Side-chain changes in a minibinder against a HicB-like antitoxin

The target was a HicB-like antitoxin domain-containing protein from Gammaproteobacteria: MKFAVYLHKADSGGYSGFVPDIIGCIFAGDTIDNAIVDATEAIDAHLESLADRGKTLPEAKDISAHLDDEDCQNGIWAYVDIDVSKYDGKAVKLNITLPQNLLVRIDTFVETHKEFNSRSGFLADLARRELAKA

The starting design was a 93-residue minibinder: SYKEMMEKGVERLEQLAKEAGLEEDVDVKRIIKALQELADKSEGNKDALKNGLEVLRAAAIEMKREAELDGDDKAKADFAQFVKETEALLAAL

Here is the predicted structure of the unmutated complex.
């Protein structure tokens, strides 16, 4: 899952920023690289806390969703890639029933969209996104 | 001293977070520790103090947003006032 992060250079030469999709999640560093390392640690700590409390993970929106935010002007945008599978728990095999034509449409869509690895990956991603809206 | 000014700001923000019920929040604990480290860097260094105050302000803004989500109007107002005071300190430097 790729989280958008926003950061800016302070007059002192350091960098600080926040994660627009995770309220309360801020980070800082003496360089851009150190700030991104700190952002990664901040996001992991937040997600681990949510998982420990049985809470749903936040939706990671594209940078384009935040470009109009007045708090995010004239700075630097980056993505931090987080492996969130460690927060979902173990995969559980289950049997479900779906309309046959819907399954064909899902499988065709997944074949043309590399961001989804499988039917199961597609369904899990949609469920995460819809649950994050709550 | 610059270090003492920053330390007092961090202590006050930490107290406001406690009053808001945020003292066990992982993001809050993490940023308070980082702010304490920035206070140590502020000794005799005006630019480090400015950077520390900018991070202090940003932390208070994020805690205000958390108070909004919790529906805690008193905490929201307290963090908003802290932001104003921190902005005044930055403008005076």
């Amino acid at each position: 899952m790729k989280f958008a992060v926003y950061l800016h250079k302070a007059d002192s030469g350091g960098y600080s920023g926040f994660v627009p999709d995770i309220i309360g999640c801020i980070f800082a560093g003496d360089t851009i690289d150190n700030a991104i390392v700190d952002a990664t640690e901040a996001i992991d700590a937040h997600l681990e806390s949510l998982a420990d409390r049985g809470k749903t993970l936040p939706e990671a929106k594209d940078i384009s969703a935040h470009l109009d935010d007045e708090d995010c002007q004239n700075g630097i945008w980056a993505y931090v890639d987080i492996d969130v599978s460690k927060y979902d728990g173990k995969a559980v095999k289950l049997n479900i029933t779906l309309p046959q034509n819907l399954l064909v449409r899902i499988d065709t869509f997944v074949e043309t969209h590399k961001e989804f690895n499988s039917r199961s990956g597609f369904l899990a991603d949609l469920a995460r996104r819809e649950l994050a809206k709550a | 001293s610059y270090k003492e000014m920053m330390e007092k700001g961090v202590e006050r923000l930490e107290q406001l977070a406690k009053e808001a019920g945020l003292e066990e929040d992982v993001d809050v604990k993490r940023i308070i520790k980082a702010l304490q480290e920035l206070a140590d860097k502020s000794e005799g260094n005006k630019d480090a103090l400015k950077n520390g105050l900018e991070v202090l302000r940003a932390a208070a803004i994020e805690m205000k947003r958390e108070a909004e989500l919790d529906g805690d109007d008193k905490a929201k107002a307290d963090f908003a006032q802290f932001v104003k005071e921190t902005e005044a300190l930055l403008a005076a430097l």

The site comprised a helical stretch of the target from Asp38 to Ser49, strand residues including Gly17, Phe18 and Ile26, and loops bearing Ser12, Gly24 and Asp71. The binder faced it with its second and third helices. Each mutant was built from, and compared with, the best design up to that point, termed the reference. All structures and outcomes described here were computed predictions, unverified by measurement.

1. The predicted verdict on changing glutamate 54 to lysine was much weaker binding. Glu54, in the binder's third helix, lay near the like-charged target Asp11, so a positive charge might have been welcome. Yet the mutant had no reliable placement, a result these contacts did not explain.

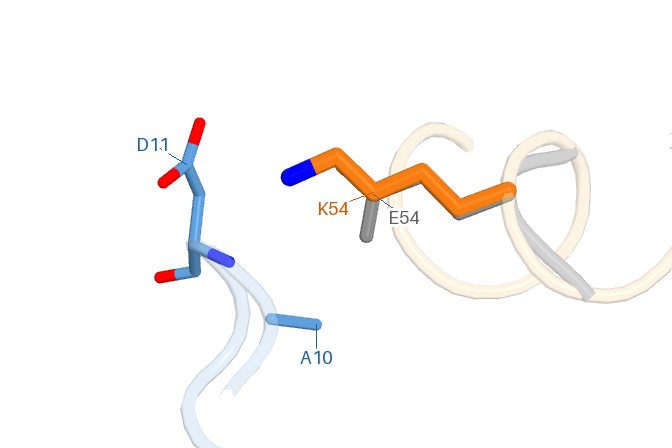
Glutamate 54 to lysine, overlaid on the reference pose, with the old side chain gray, the new one orange, and target Ala10 and Asp11 blue. Only one of the repeated predictions is pictured each time, with dashes for its possible hydrogen bonds; the discussion ignores those that don't recur across predictions.

2. Modelling placed glutamate 54 to glutamine below the reference. The amide kept glutamate's size without its charge, but no convincing complex formed. Repulsion from target Asp11 therefore seemed not to be what limited the design.

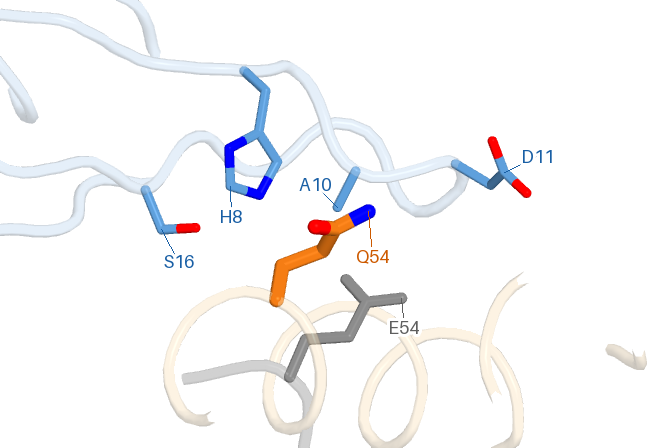
Glutamate 54 to glutamine, beside target His8, Ala10, Asp11 and Ser16.

3. With arginine 65 changed to lysine, the binder was predicted to bind better, and this mutant became the reference. Both side chains formed a salt bridge from the third helix to target Asp71. Elsewhere, binder Glu54 gained a hydrogen bond to target Ser12 and binder Glu62 met target Phe18, while binder Asp47 left Ser12. The shorter lysine may have let the helix settle differently.

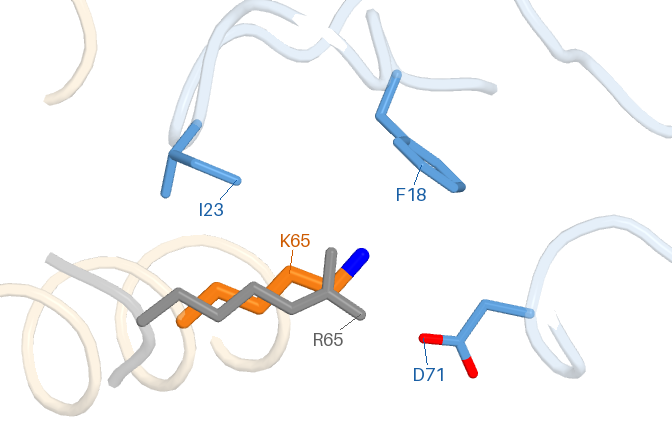
Arginine 65 to lysine, with target Phe18, Ile23 and Asp71.

4. Predicted binding worsened sharply on changing glutamate 54 to isoleucine. In the new reference, Glu54 rested against target Ala10 and hydrogen-bonded to Ser12. Isoleucine's side chain could not make that bond, and the binder's position became uncertain. Taken together, the substitutions at this position suggested a preference for the carboxylate.

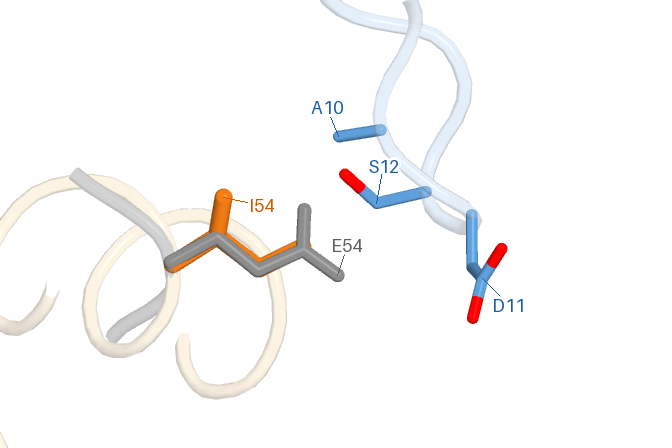
Glutamate 54 to isoleucine, overlaid on the reference pose near target Ala10, Asp11 and Ser12.

5. The calculations put aspartate 27 to glutamate far below the reference. Asp27, in the binder's second helix, lay against target Gly24 and His46 and hydrogen-bonded to the histidine. The mutant lacked a dependable pose despite keeping the charge, which pointed to side-chain length as the difficulty.

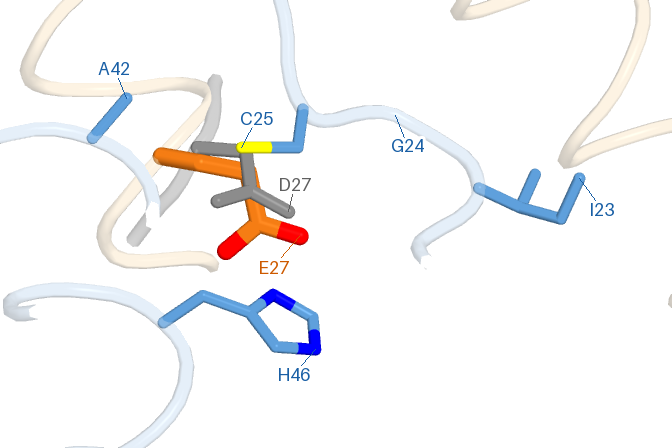
Aspartate 27 to glutamate, overlaid on the reference pose near target Gly24, Cys25 and His46.

6. As for arginine 30 to lysine, the binder was expected to bind much worse. From the second helix, Arg30 lay against target Ala42, formed a salt bridge with Asp38 and hydrogen-bonded to that residue's backbone. Lysine gave no well-defined complex, perhaps because a single amine could not reproduce the reach and multiple bonds of the guanidinium group.

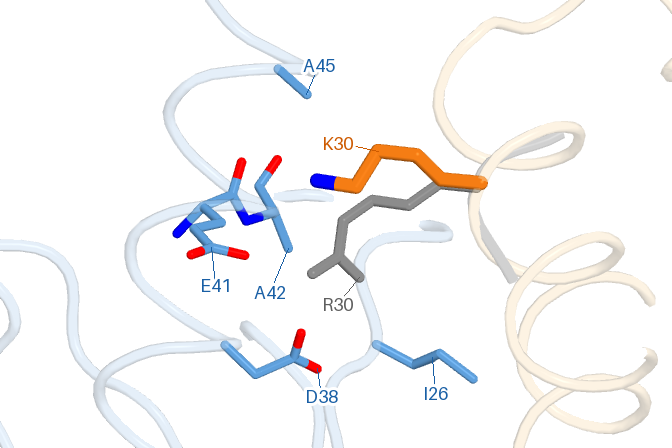
Arginine 30 to lysine, overlaid on the reference pose near target Asp38, Glu41 and Ala42.

7. The computed verdict on lysine 65 to glutamate was a large loss of binding. The change replaced the salt-bridge partner of target Asp71 with another acid, and the binder could not be placed with confidence. Attraction had probably turned into repulsion.

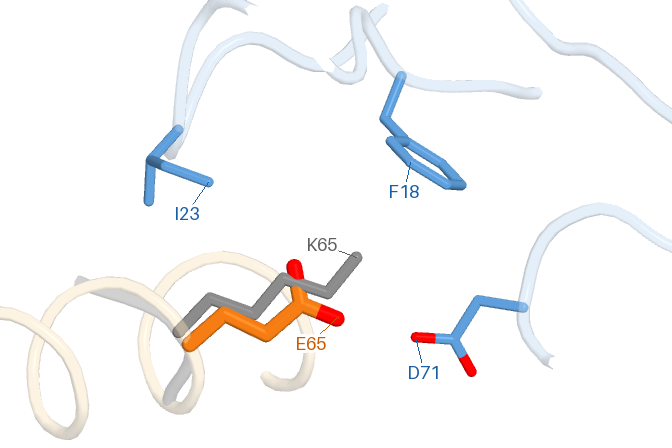
Lysine 65 to glutamate, overlaid on the reference pose near target Phe18, Ile23 and Asp71.

8. Arginine 30 to tryptophan ranked far beneath the reference in the predictions. No trustworthy pose remained. The rigid, uncharged ring could not replace arginine's salt bridge to target Asp38, and presumably suited this acidic stretch of helix poorly.

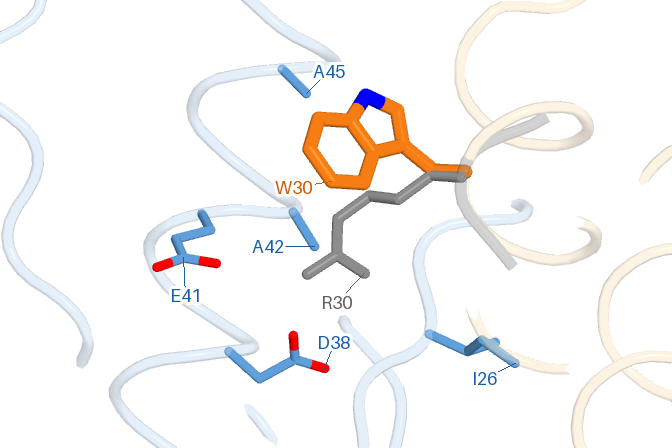
Arginine 30 to tryptophan, overlaid on the reference pose near target Asp38, Glu41 and Ala42.

9. Changing isoleucine 31 to tyrosine left the binder with much poorer predicted binding. Ile31, in the second helix, made a hydrophobic contact with target Ile26. The mutant had no settled placement, possibly because the larger ring and its hydroxyl could not be accommodated there.

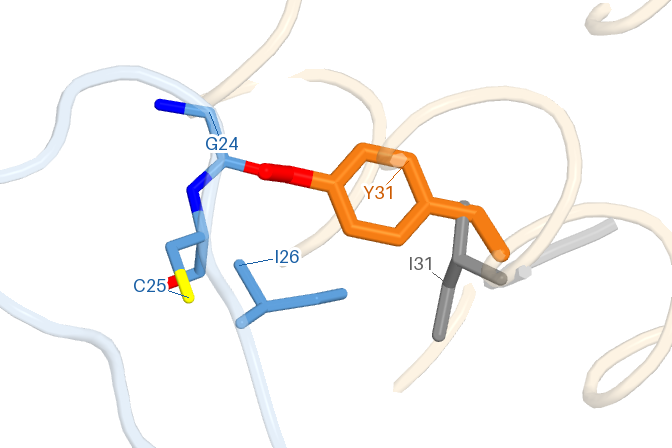
Isoleucine 31 to tyrosine, beside target Gly24, Cys25 and Ile26.

10. Modelled binding fell steeply with glutamate 62 changed to arginine. Glu62, in the third helix, lay among target Phe18, Gly24 and Ile26 and hydrogen-bonded to the Gly24 backbone. Arginine, a longer side chain that donates hydrogen bonds where glutamate accepts them, probably could not fill this role, and no reliable complex emerged.

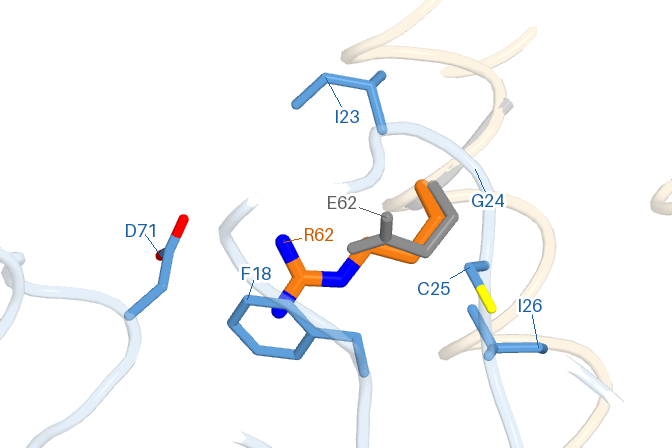
Glutamate 62 to arginine, overlaid on the reference pose near target Phe18, Gly24 and Ile26.

11. The prediction for aspartate 27 to asparagine fell far short of the reference. Although asparagine nearly matched the shape that had fitted against target Gly24 and His46, the binding arrangement became uncertain. The hydrogen bond to His46 may have depended on a charged acceptor.

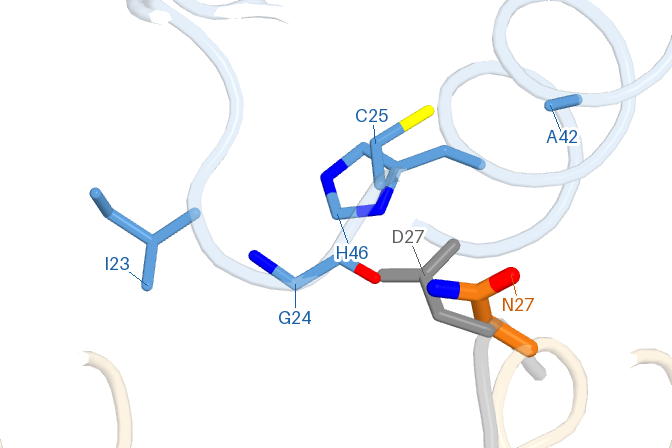
Aspartate 27 to asparagine, overlaid on the reference pose near target Gly24, Cys25 and His46.

12. As for alanine 58 to valine, the binder was predicted to bind far better, and the change joined Lys65 in the reference. Ala58, in the third helix, had only grazed target Ile26, whereas valine reached target Gly17. Its added methyl groups plausibly filled the space over this glycine in the strand. Binder Arg30 also met target Glu41, and target Ser12 gained a hydrogen bond with the backbone of binder Asn51 while losing the one with binder Glu54.

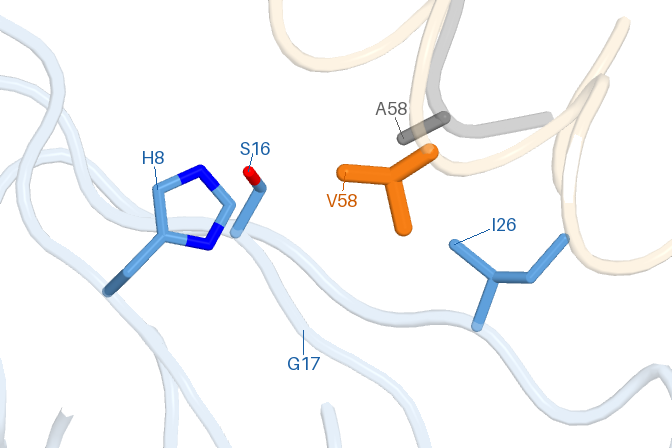
Alanine 58 to valine, with target His8, Ser16, Gly17 and Ile26.

13. For glutamate 62 to tyrosine, the predicted verdict was much weaker binding. The change removed the carboxylate that had bonded to the backbone of target Gly24, and no credible pose was found. Despite the hydrophobic target residues Phe18 and Ile26 nearby, an aromatic ring appeared to be no substitute.

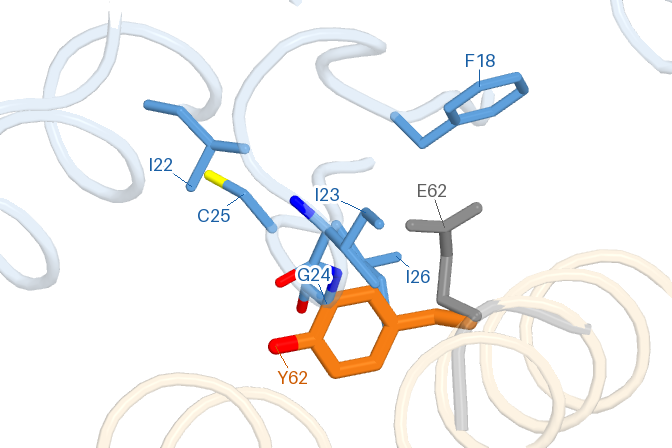
Glutamate 62 to tyrosine, overlaid on the reference pose near target Phe18, Gly24 and Ile26.

14. Modelling set glutamate 62 to aspartate far below the reference. The shorter acid kept its contacts with target Gly24 and Ile26, including the backbone hydrogen bond, but touched Ile23 in place of Phe18. Binder Val26, Arg30 and Glu66 lost their packing against target Ala45, Glu41 and Gly24, respectively. Keeping the bond with less reach may have shifted the whole binder.

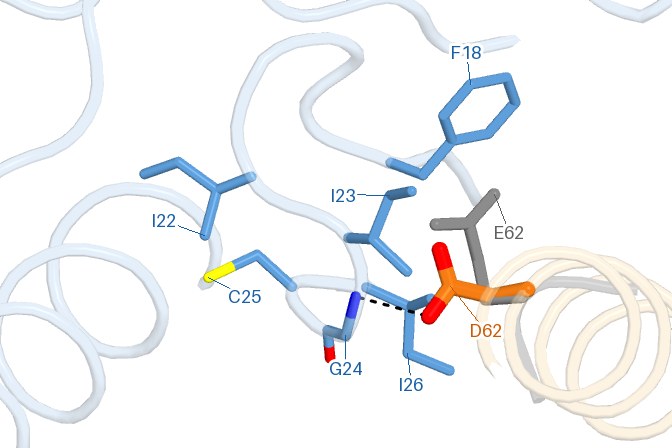
Glutamate 62 to aspartate, among target Phe18, Ile23, Gly24 and Ile26.

15. With asparagine 51 changed to aspartate, the binder was expected to bind about as well as before, and the change was not retained. This third-helix residue kept its backbone hydrogen bond to target Ser12, added packing and a further bond there, and bonded to the backbone of target Gly14. Binder Lys50 also reached Ser12, but binder Arg30 no longer rested against target Glu41. The added contacts brought no evident net benefit.

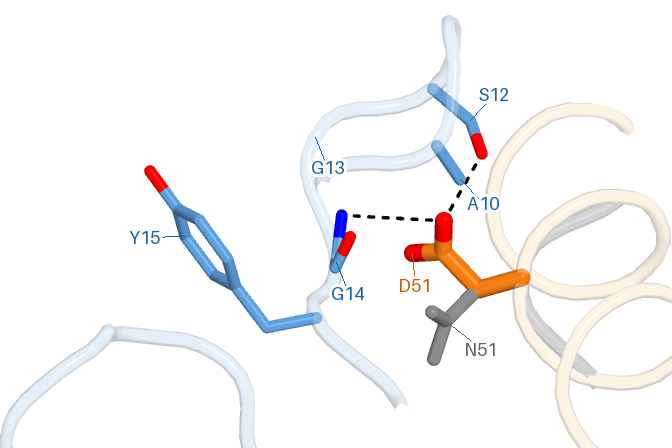
Asparagine 51 to aspartate, beside target Ser12, Gly13 and Gly14.

16. Aspartate 27 to glutamate, now made alongside Val58, greatly worsened predicted binding. This time a pose was obtained, in which Glu27 touched target Gly24, Cys25 and His46 but lacked the hydrogen bond to the histidine. Binder Val58 gained contact with target Ile26, while binder Arg30 lost its bond to the target Asp38 backbone and both its packing and salt bridge with Glu41. The extra methylene seemed to disturb the neighbouring turn of the second helix.

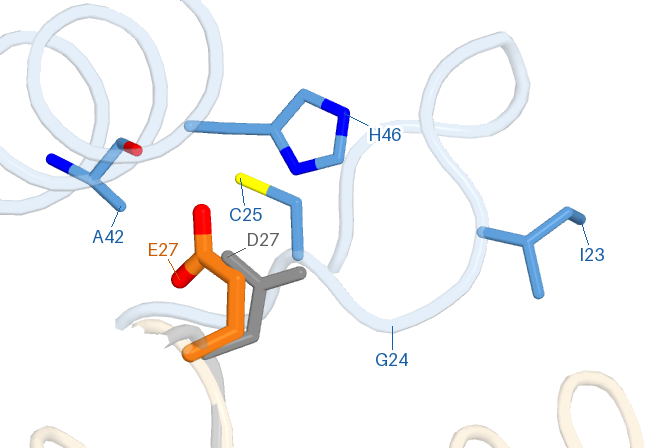
Aspartate 27 to glutamate, with target Gly24, Cys25, Ala42 and His46.

17. The calculations placed isoleucine 31 to alanine above the reference, and the change was kept. Alanine still touched target Ile26. Binder Asp27 gained contact with target Cys25, and target Ser12 gained packing from binder Lys50 and a hydrogen bond from binder Asn51. A smaller side chain may have allowed closer seating, consistent with the poor result for tyrosine.

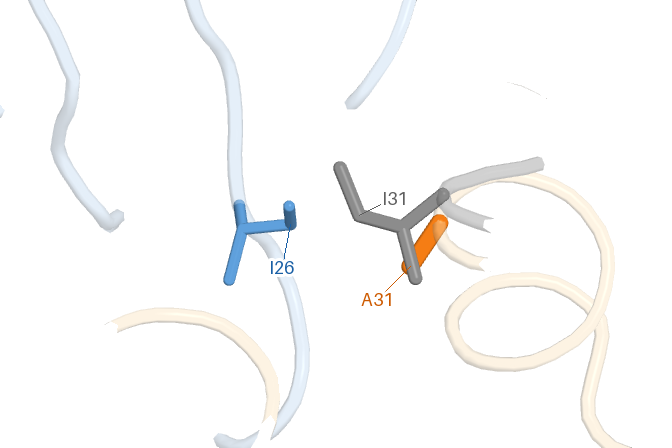
Isoleucine 31 to alanine, against target Ile26.

The best design combined Lys65, Val58 and Ala31, and was predicted to bind far better than the starting design: SYKEMMEKGVERLEQLAKEAGLEEDVDVKRAIKALQELADKSEGNKDALKNGLEVLRVAAIEMKKEAELDGDDKAKADFAQFVKETEALLAAL

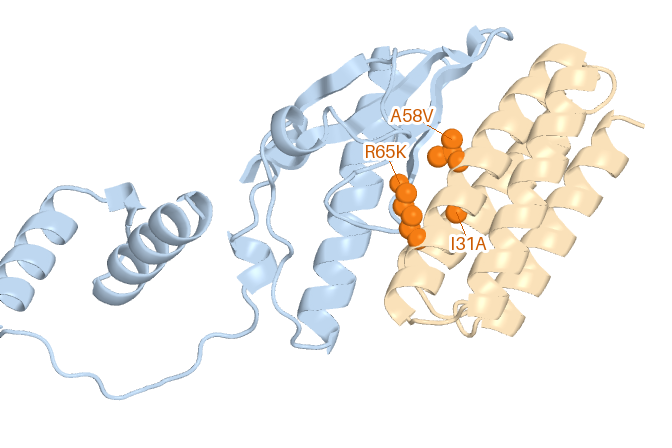
The final complex, with the target pale blue, the binder pale orange, and side chains that differ from the start as orange spheres.

On the binder's second helix, the predictions favored a short acid at position 27 for target His46, arginine at 30 for target Asp38 and Glu41, and a small nonpolar residue at 31 against target Ile26. On the third helix, they favored valine at 58 over target Gly17 and Ile26, glutamate at 62 to reach both target Phe18 and the Gly24 backbone, and a positive charge at 65, preferably lysine, for target Asp71. Glutamate was preferred at 54, where it finally contacted target His8 and Ala10, while position 51 accepted either asparagine or aspartate.

The predictions disfavored charge reversal at binder positions 54, 62 and 65, and the bulky aromatic residues tried at 30, 31 and 62. Even conservative changes at 27, 30 and 62 carried large predicted penalties, suggesting that these positions needed a particular length and hydrogen-bonding geometry as well as a particular charge.